# Fitting a nanobody to a greasy patch ringed with charge

How do you cover a hydrophobic patch when charged residues crowd its edges? This site on a NUDIX hydrolase from the Terrabacteria group places a tyrosine, isoleucines and a proline among glutamates, lysines and an arginine. A binder has to bury the nonpolar surface without stranding polar groups away from water.

The target sequence: MGTKLQTEESVMAIVIYHHEILYIKELIYGMPKFSLPKGHIEDGETKIECAIRECYEETGIILEPSSYVKSLDSYTIKFTNNKLEEVEKKVYPLLFKIMKKEVPKIKEPRILETNFISIEEFVNQCSYDNVKNIILSLMNDI

The starting nanobody: QVQLVETGGGLVQPGGSLRLSCTASGFTISRYHMTWYRQAPGKQRELVAVINKGGTRTNYTDSVRGRFTISRDNTKNMVYLQMNSLKPEDTAVYYCNVLGRISWGQGTQVTVSS

Predicted starting complex, target first:
Amino acid sequence: MGTKLQTEESVMAIVIYHHEILYIKELIYGMPKFSLPKGHIEDGETKIECAIRECYEETGIILEPSSYVKSLDSYTIKFTNNKLEEVEKKVYPLLFKIMKKEVPKIKEPRILETNFISIEEFVNQCSYDNVKNIILSLMNDI
Amino acid sequence: QVQLVETGGGLVQPGGSLRLSCTASGFTISRYHMTWYRQAPGKQRELVAVINKGGTRTNYTDSVRGRFTISRDNTKNMVYLQMNSLKPEDTAVYYCNVLGRISWGQGTQVTVSS
């Protein structure tokens, strides 16, 4: 089997209200995964624009650009997709702090659940160690 | 050059109506969620309405829900805001933008006064 390296760039939105965090539960290759809003950067889109768009598309939450706090260190994941291609995805975590919590709404079929939960509960349920570690590193700052 | 030009503002009495238009040039709006914002004197710019790229979902700030309607015409590259039952507190400069974008046009002034 041949493999080809594919590269992708995505933004992850870390959305904090007091001590709660906005999560999604989504189907990834038929498996439910518990994580944060995330998606590919589109042509001509800044990272902040991408985060706001993906958060809106996946959760219905409309982030103001002024709620952006900072970018965190990017990380890279590698996996083999179902076409047997090697993928190297670079993920840019962006932190947003919001002052008013709206009820999230599922608008995409692949999103099974979205809500705000305590950061501690999120860390316990999160499907990905690298996301978990990012959030743990932030707990003293939020 | 990416440009969004707002028109249709003016002076109107309370209870009146206005229709704002937003003409996009330098890009096509069809792939983007579009917004209206407003800024009253001495206040921060605030979200008024959002319409998704397909035109099938809209969101409104509470103070305008039921009175304002956002719409889009992708073939004309335009976004609209129909404003009914206008109140003095709706007085502001109104801005059209792509969701999440931080560059703003000149906006269009809406003044609601007797």

Every structure and outcome here is a computer prediction, untested at the bench. Numbering runs sequentially along each chain and follows no antibody scheme.

At the start, the binder's His33, Val50, Arg57, Asn59 and Leu99 gather around the target's helical Tyr56. From the binder's framework, Leu47 meets target Ile62 and Tyr37 hydrogen-bonds to target Glu64, while Arg31 in CDR1 forms a salt bridge with target Glu42. Each candidate makes one mutation in the parent sequence, meaning the best design so far.

## 1. H33L

Judged against the parent sequence, H33L in CDR1 confers diminished predicted binding. His33 rests against the target's Tyr56 and Glu57 and hydrogen-bonds to the glutamate. Leucine offers bulk but cannot make that bond, which may be why the model finds no convincing placement for this candidate.

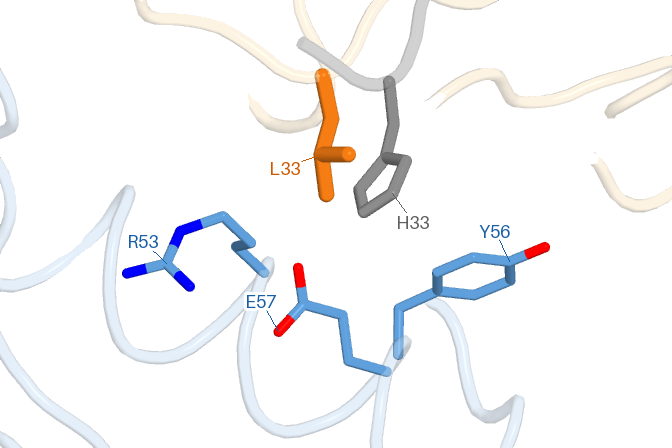
H33L beside target Arg53, Tyr56 and Glu57, with the old side chain gray, the new one orange and target residues blue. The close-ups each come from a single predicted structure, whose polar contacts are dashed; the text goes by what most predictions agree on, which may be fewer bonds.

## 2. G100L

The G100L variant is predicted to lose affinity. Gly100, in CDR3, only grazes the target's Glu49, Ile52 and Pro65. With leucine the binding arrangement becomes uncertain, suggesting that there is little room here or that the loop needs glycine's flexibility.

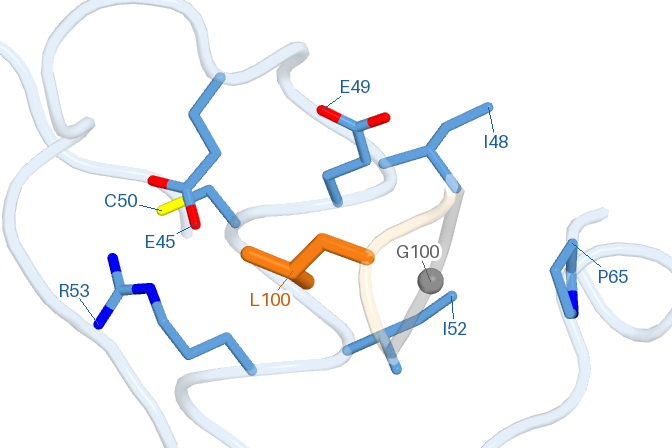
G100L laid onto the parent's pose, near target Glu49, Ile52 and Pro65.

## 3. V50E

V50E, placed in CDR2, unfavorably shifts computed binding. Val50 nestles against the target's Tyr56 and Ile62, and the glutamate version has no reliable pose. Burying a carboxylate against these side chains would probably cost it water without supplying a countercharge.

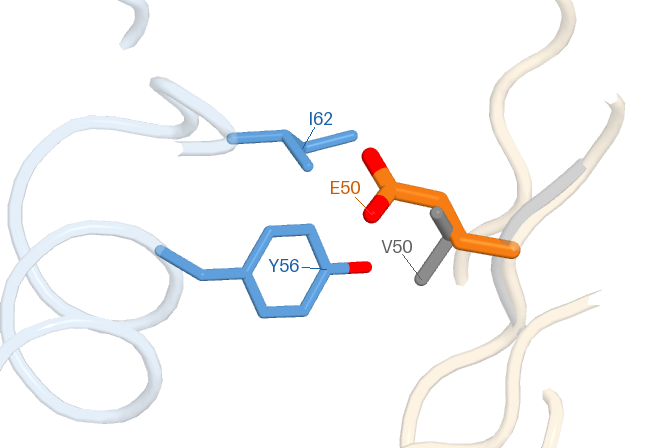
V50E overlaid on the parent's pose, with target Tyr56 and Ile62.

## 4. I102T

I102T in CDR3 is expected to raise affinity. Both isoleucine and threonine lean on the target's Pro65, so the contacts do not explain the gain. Threonine keeps a branched shape while being smaller and more polar, which might suit the edge of the patch. I102T joins the parent sequence.

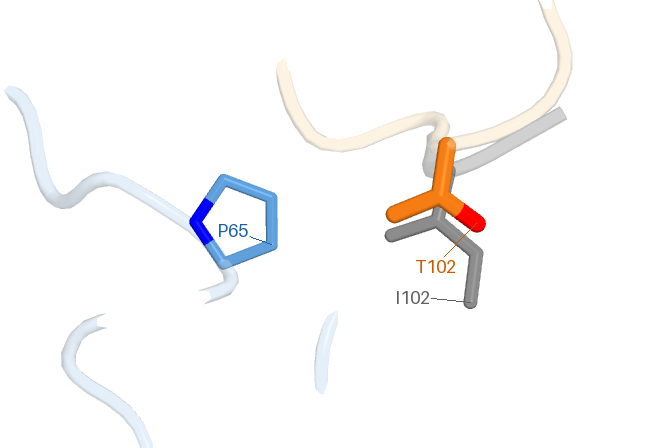
I102T next to target Pro65.

## 5. H33D

For H33D, predicted binding goes down sharply. Histidine's hydrogen bond to target Glu57 depends on a donor that aspartate lacks, and the candidate has no dependable pose. Setting one carboxylate beside another probably adds repulsion as well.

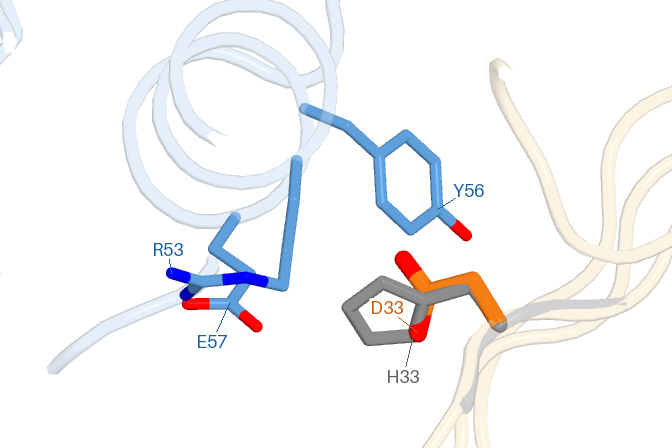
H33D superimposed on the parent's pose, facing target Arg53, Tyr56 and Glu57.

## 6. L99A

With L99A, the binder's modelled hold on the target loosens greatly. Leu99 reaches from CDR3 to the target's Ile52 and Tyr56, on the same helix. Alanine's methyl group likely falls short of both, and the model can no longer seat the nanobody with confidence.

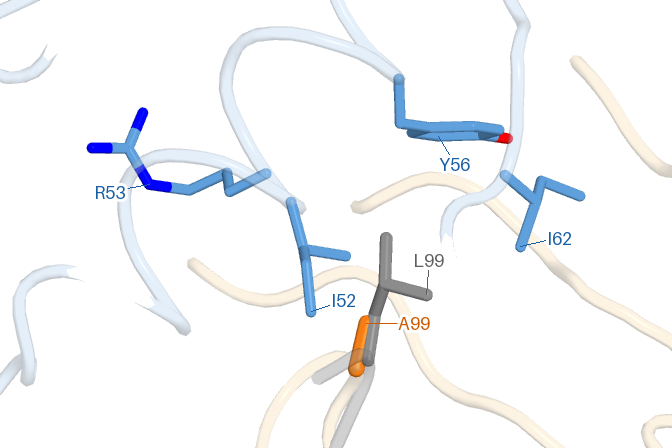
L99A laid onto the parent's pose, among target Ile52, Arg53, Tyr56 and Ile62.

## 7. N52D

Compared with the parent sequence, N52D in CDR2 confers improved predicted binding. The binder's Asn52 simply lies against target Tyr56. Aspartate keeps that contact, adds a hydrogen bond to the tyrosine and forms a salt bridge with Lys107 in a target loop.

The binder's Asn59 loses its own hydrogen bond to Tyr56, but the trade appears worthwhile: a side chain of nearly the same shape now answers a nearby positive charge. N52D is carried forward with I102T.

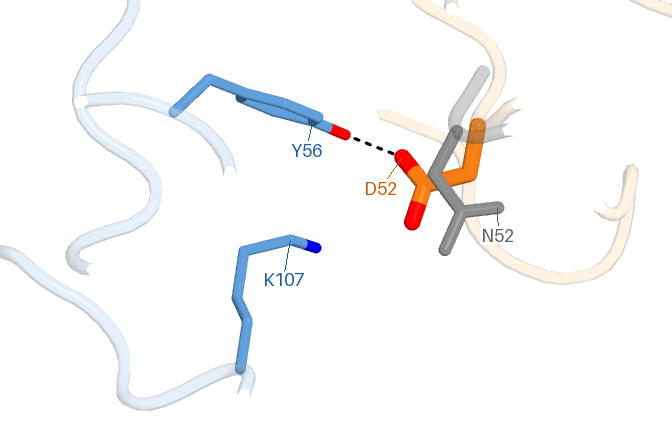
N52D with target Tyr56 and Lys107.

## 8. L99Y

The L99Y variant is predicted to lose much of its affinity. Leucine's fit against target Ile52 and Tyr56 gives way to an unresolved pose. Tyrosine is larger, flatter and tipped with a hydroxyl, so taken with alanine, it suggests that this spot wants a medium-sized aliphatic side chain.

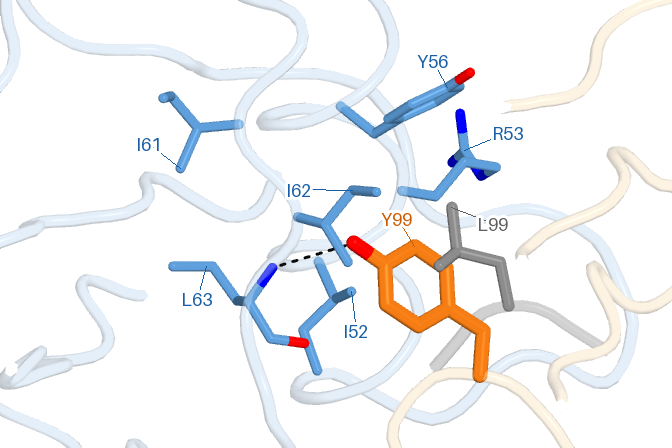
L99Y near target Ile52, Arg53, Tyr56 and Ile62.

## 9. H33D

H33D, now placed in the parent carrying Asp52, shifts computed binding very unfavorably. Again no trustworthy pose replaces histidine's contacts with target Tyr56 and Glu57. Acid seems to suit the binder's position 52 because a lysine is there to pair with it, whereas position 33 faces a glutamate.

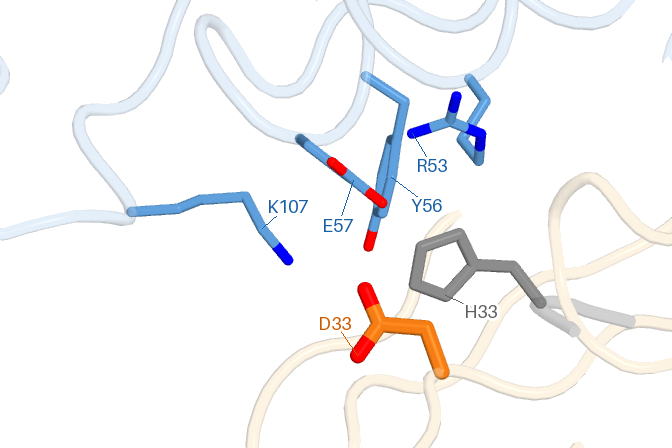
H33D with target Arg53, Tyr56, Glu57 and Lys107.

## 10. R101M

R101M in CDR3 is expected to lower affinity substantially. In the current parent, Arg101 lies along the target's helical Glu49, and methionine does the same. The contacts therefore leave the drop unexplained, although losing a positive charge near an acidic residue is a plausible cause.

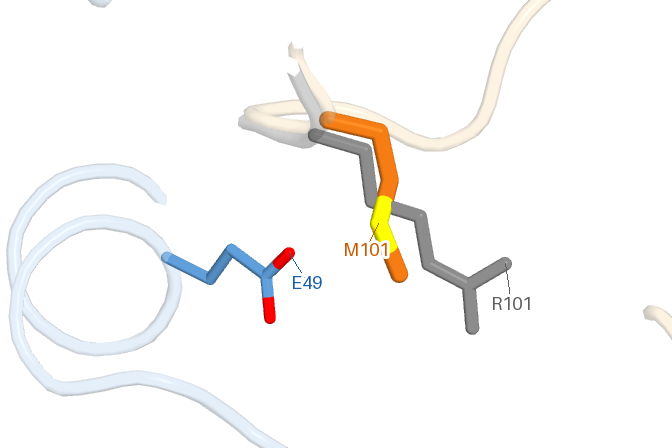
R101M alongside target Glu49.

## 11. R101T

With R101T, predicted binding falls steeply. Where arginine rests against target Glu49, the shorter threonine only brushes Glu49 and Pro65. Across the interface, the binder's Asp52 also loses its salt bridge to target Lys107. Both replacements at 101 are neutral, which fits a role for the charge without proving it.

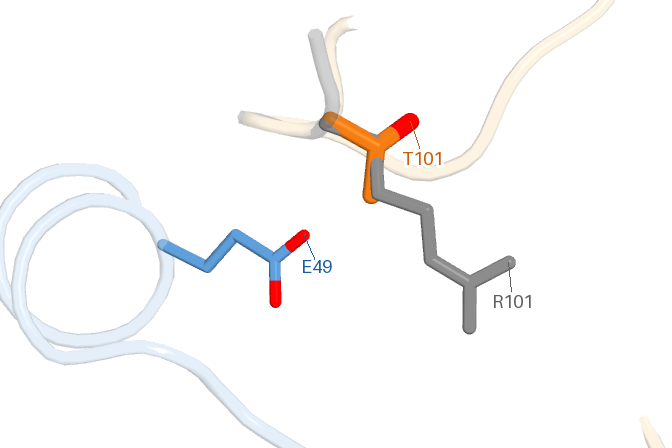
R101T beside target Glu49.

## 12. D52T

D52T loosens the binder's computed grip considerably. Asp52 hydrogen-bonds to target Tyr56, sits against it and pairs with Lys107, while the threonine candidate cannot be placed reliably. Threonine has no charge for the lysine, and its branching may also fit less well than the shape that aspartate and asparagine share.

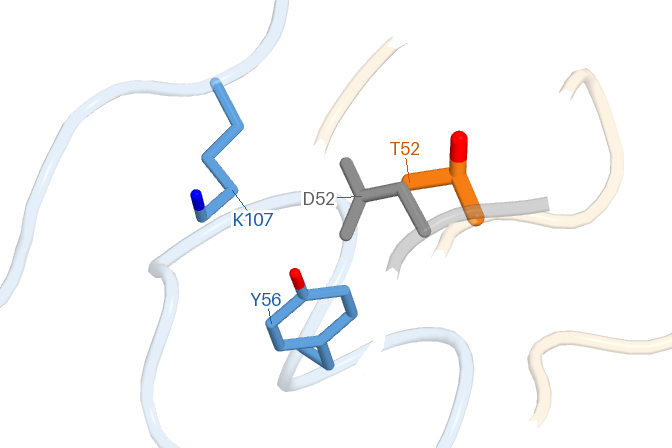
D52T near target Tyr56 and Lys107.

## 13. G100L

Judged against the updated parent, G100L confers greatly diminished predicted binding. Glycine's light touch on target Glu49, Ile52 and Pro65 again gives way to an uncertain complex. The mutations kept so far do not appear to make this part of CDR3 tolerant of bulk.

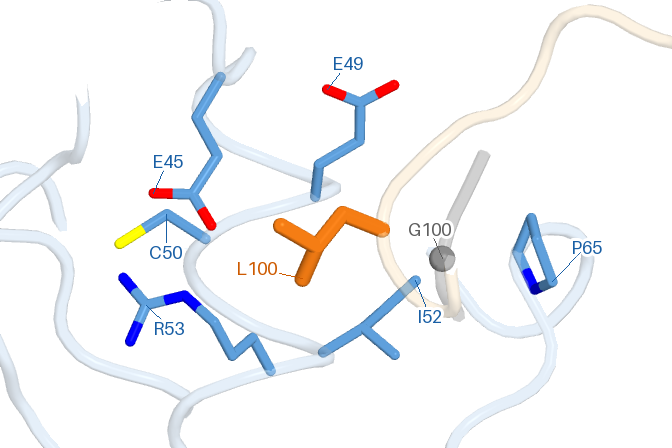
G100L among target residues including Glu49, Ile52, Arg53 and Pro65.

## 14. L99I

The L99I variant is predicted to lose affinity. Isoleucine keeps the contact with target Tyr56 but trades Ile52 for Arg53 and Ile62. Meanwhile, the binder's Tyr37 loses both its hydrogen bond and its packing with target Glu64. The two side chains are isomers, so shape seems to matter as well as size: moving a branch may be enough to reseat the interface.

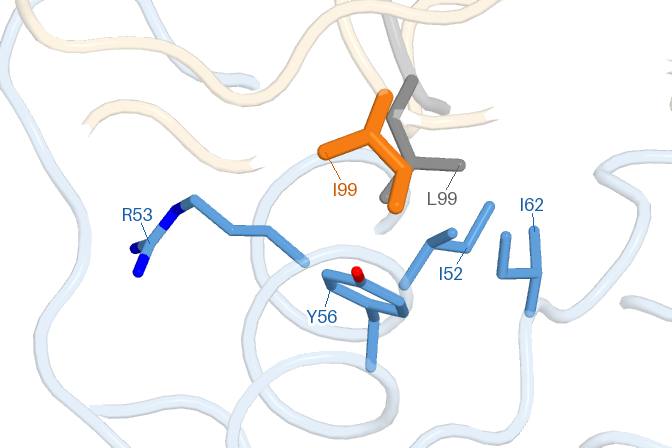
L99I with target Ile52, Arg53, Tyr56 and Ile62.

## 15. H33N

H33N shifts modelled binding strongly in the unfavorable direction and leaves no credible pose. Asparagine can donate a hydrogen bond, but it is shorter than histidine and has no ring. With leucine and aspartate also faring worse, the likely lesson is that His33 does two jobs, covering target Tyr56 while reaching Glu57 with a donor.

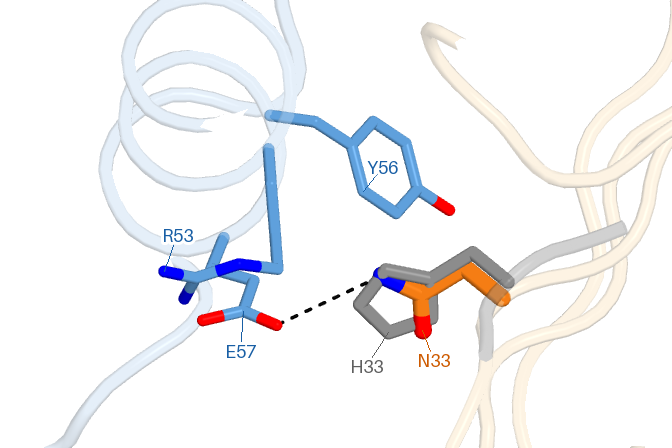
H33N facing target Arg53, Tyr56 and Glu57.

## 16. G100S

G100S is expected to lower affinity. Serine makes fuller contact with target Glu49 and Ile52 than glycine does, and the binder's Leu99 picks up target Ile62. However, the binder's Arg101 comes away from Glu49. Added contact does not guarantee a better fit, and since even a small side chain rearranges its neighbors, the loop probably favors glycine's compactness or backbone freedom.

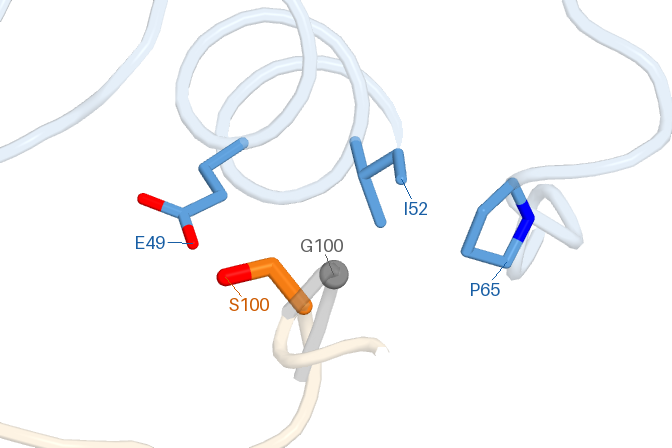
G100S next to target Glu49, Ile52 and Pro65.

## 17. R57D

For R57D in CDR2, predicted binding goes up. In the parent, the binder's Arg57 hydrogen-bonds to the backbone of target Lys107 but holds its positive charge close to that lysine's own. Aspartate instead forms salt bridges with both Lys105 and Lys107 and hydrogen-bonds to target Tyr56.

The binder's Asp52 gives up its bonds to Tyr56 and Lys107, and Arg101 leaves target Glu49. Turning repulsion into attraction apparently outweighs those losses, and R57D is kept.

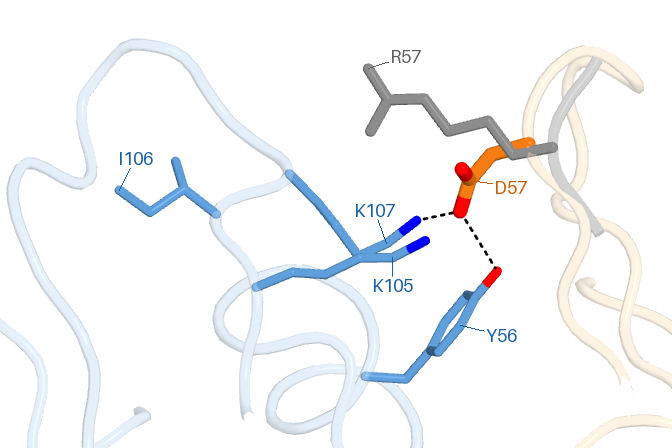
R57D with target Tyr56, Lys105, Ile106 and Lys107.

## What this target wants

The best design combines I102T, N52D and R57D. It has a confidently modelled interface and is predicted to bind far better than the starting nanobody.

Its sequence: QVQLVETGGGLVQPGGSLRLSCTASGFTISRYHMTWYRQAPGKQRELVAVIDKGGTDTNYTDSVRGRFTISRDNTKNMVYLQMNSLKPEDTAVYYCNVLGRTSWGQGTQVTVSS

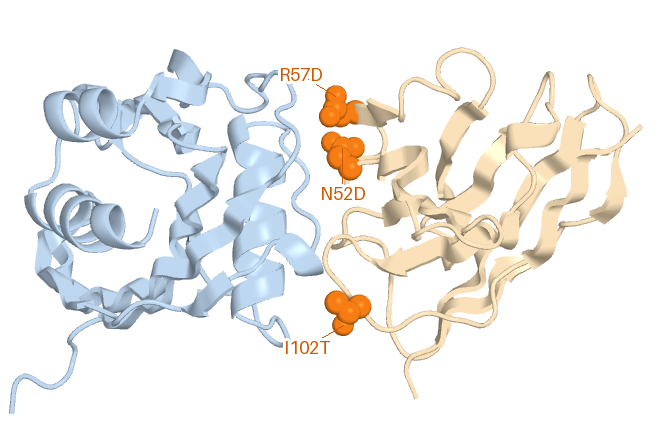
The final complex, with the target pale blue, the binder pale orange and the side chains changed from the start as orange spheres.

The predictions favor a closely fitted core around the target's Tyr56. On the binder, that means histidine at 33 to touch the ring and bond to Glu57, a nonpolar valine at 50, and leucine at 99, where smaller, larger and differently branched replacements all fare worse. Framework Leu47 and Tyr37 complete the interface at target Ile62 and Glu64, though neither is varied here.

At the edges, they favor negative charge toward the target's Lys105 and Lys107. The binder's Asp57 makes the final salt bridges, while Asp52 remains against Tyr56, so the two aspartates' bonds do not simply add up. In CDR3, the preferences are glycine at 100, threonine over isoleucine at 102 beside target Pro65, and arginine at 101, even though that arginine has no clear contact in the final model.

The things to avoid, by these predictions, are acid at binder positions 33 and 50, added bulk at 100, a neutral replacement at 101, and positive charge facing the target's lysines.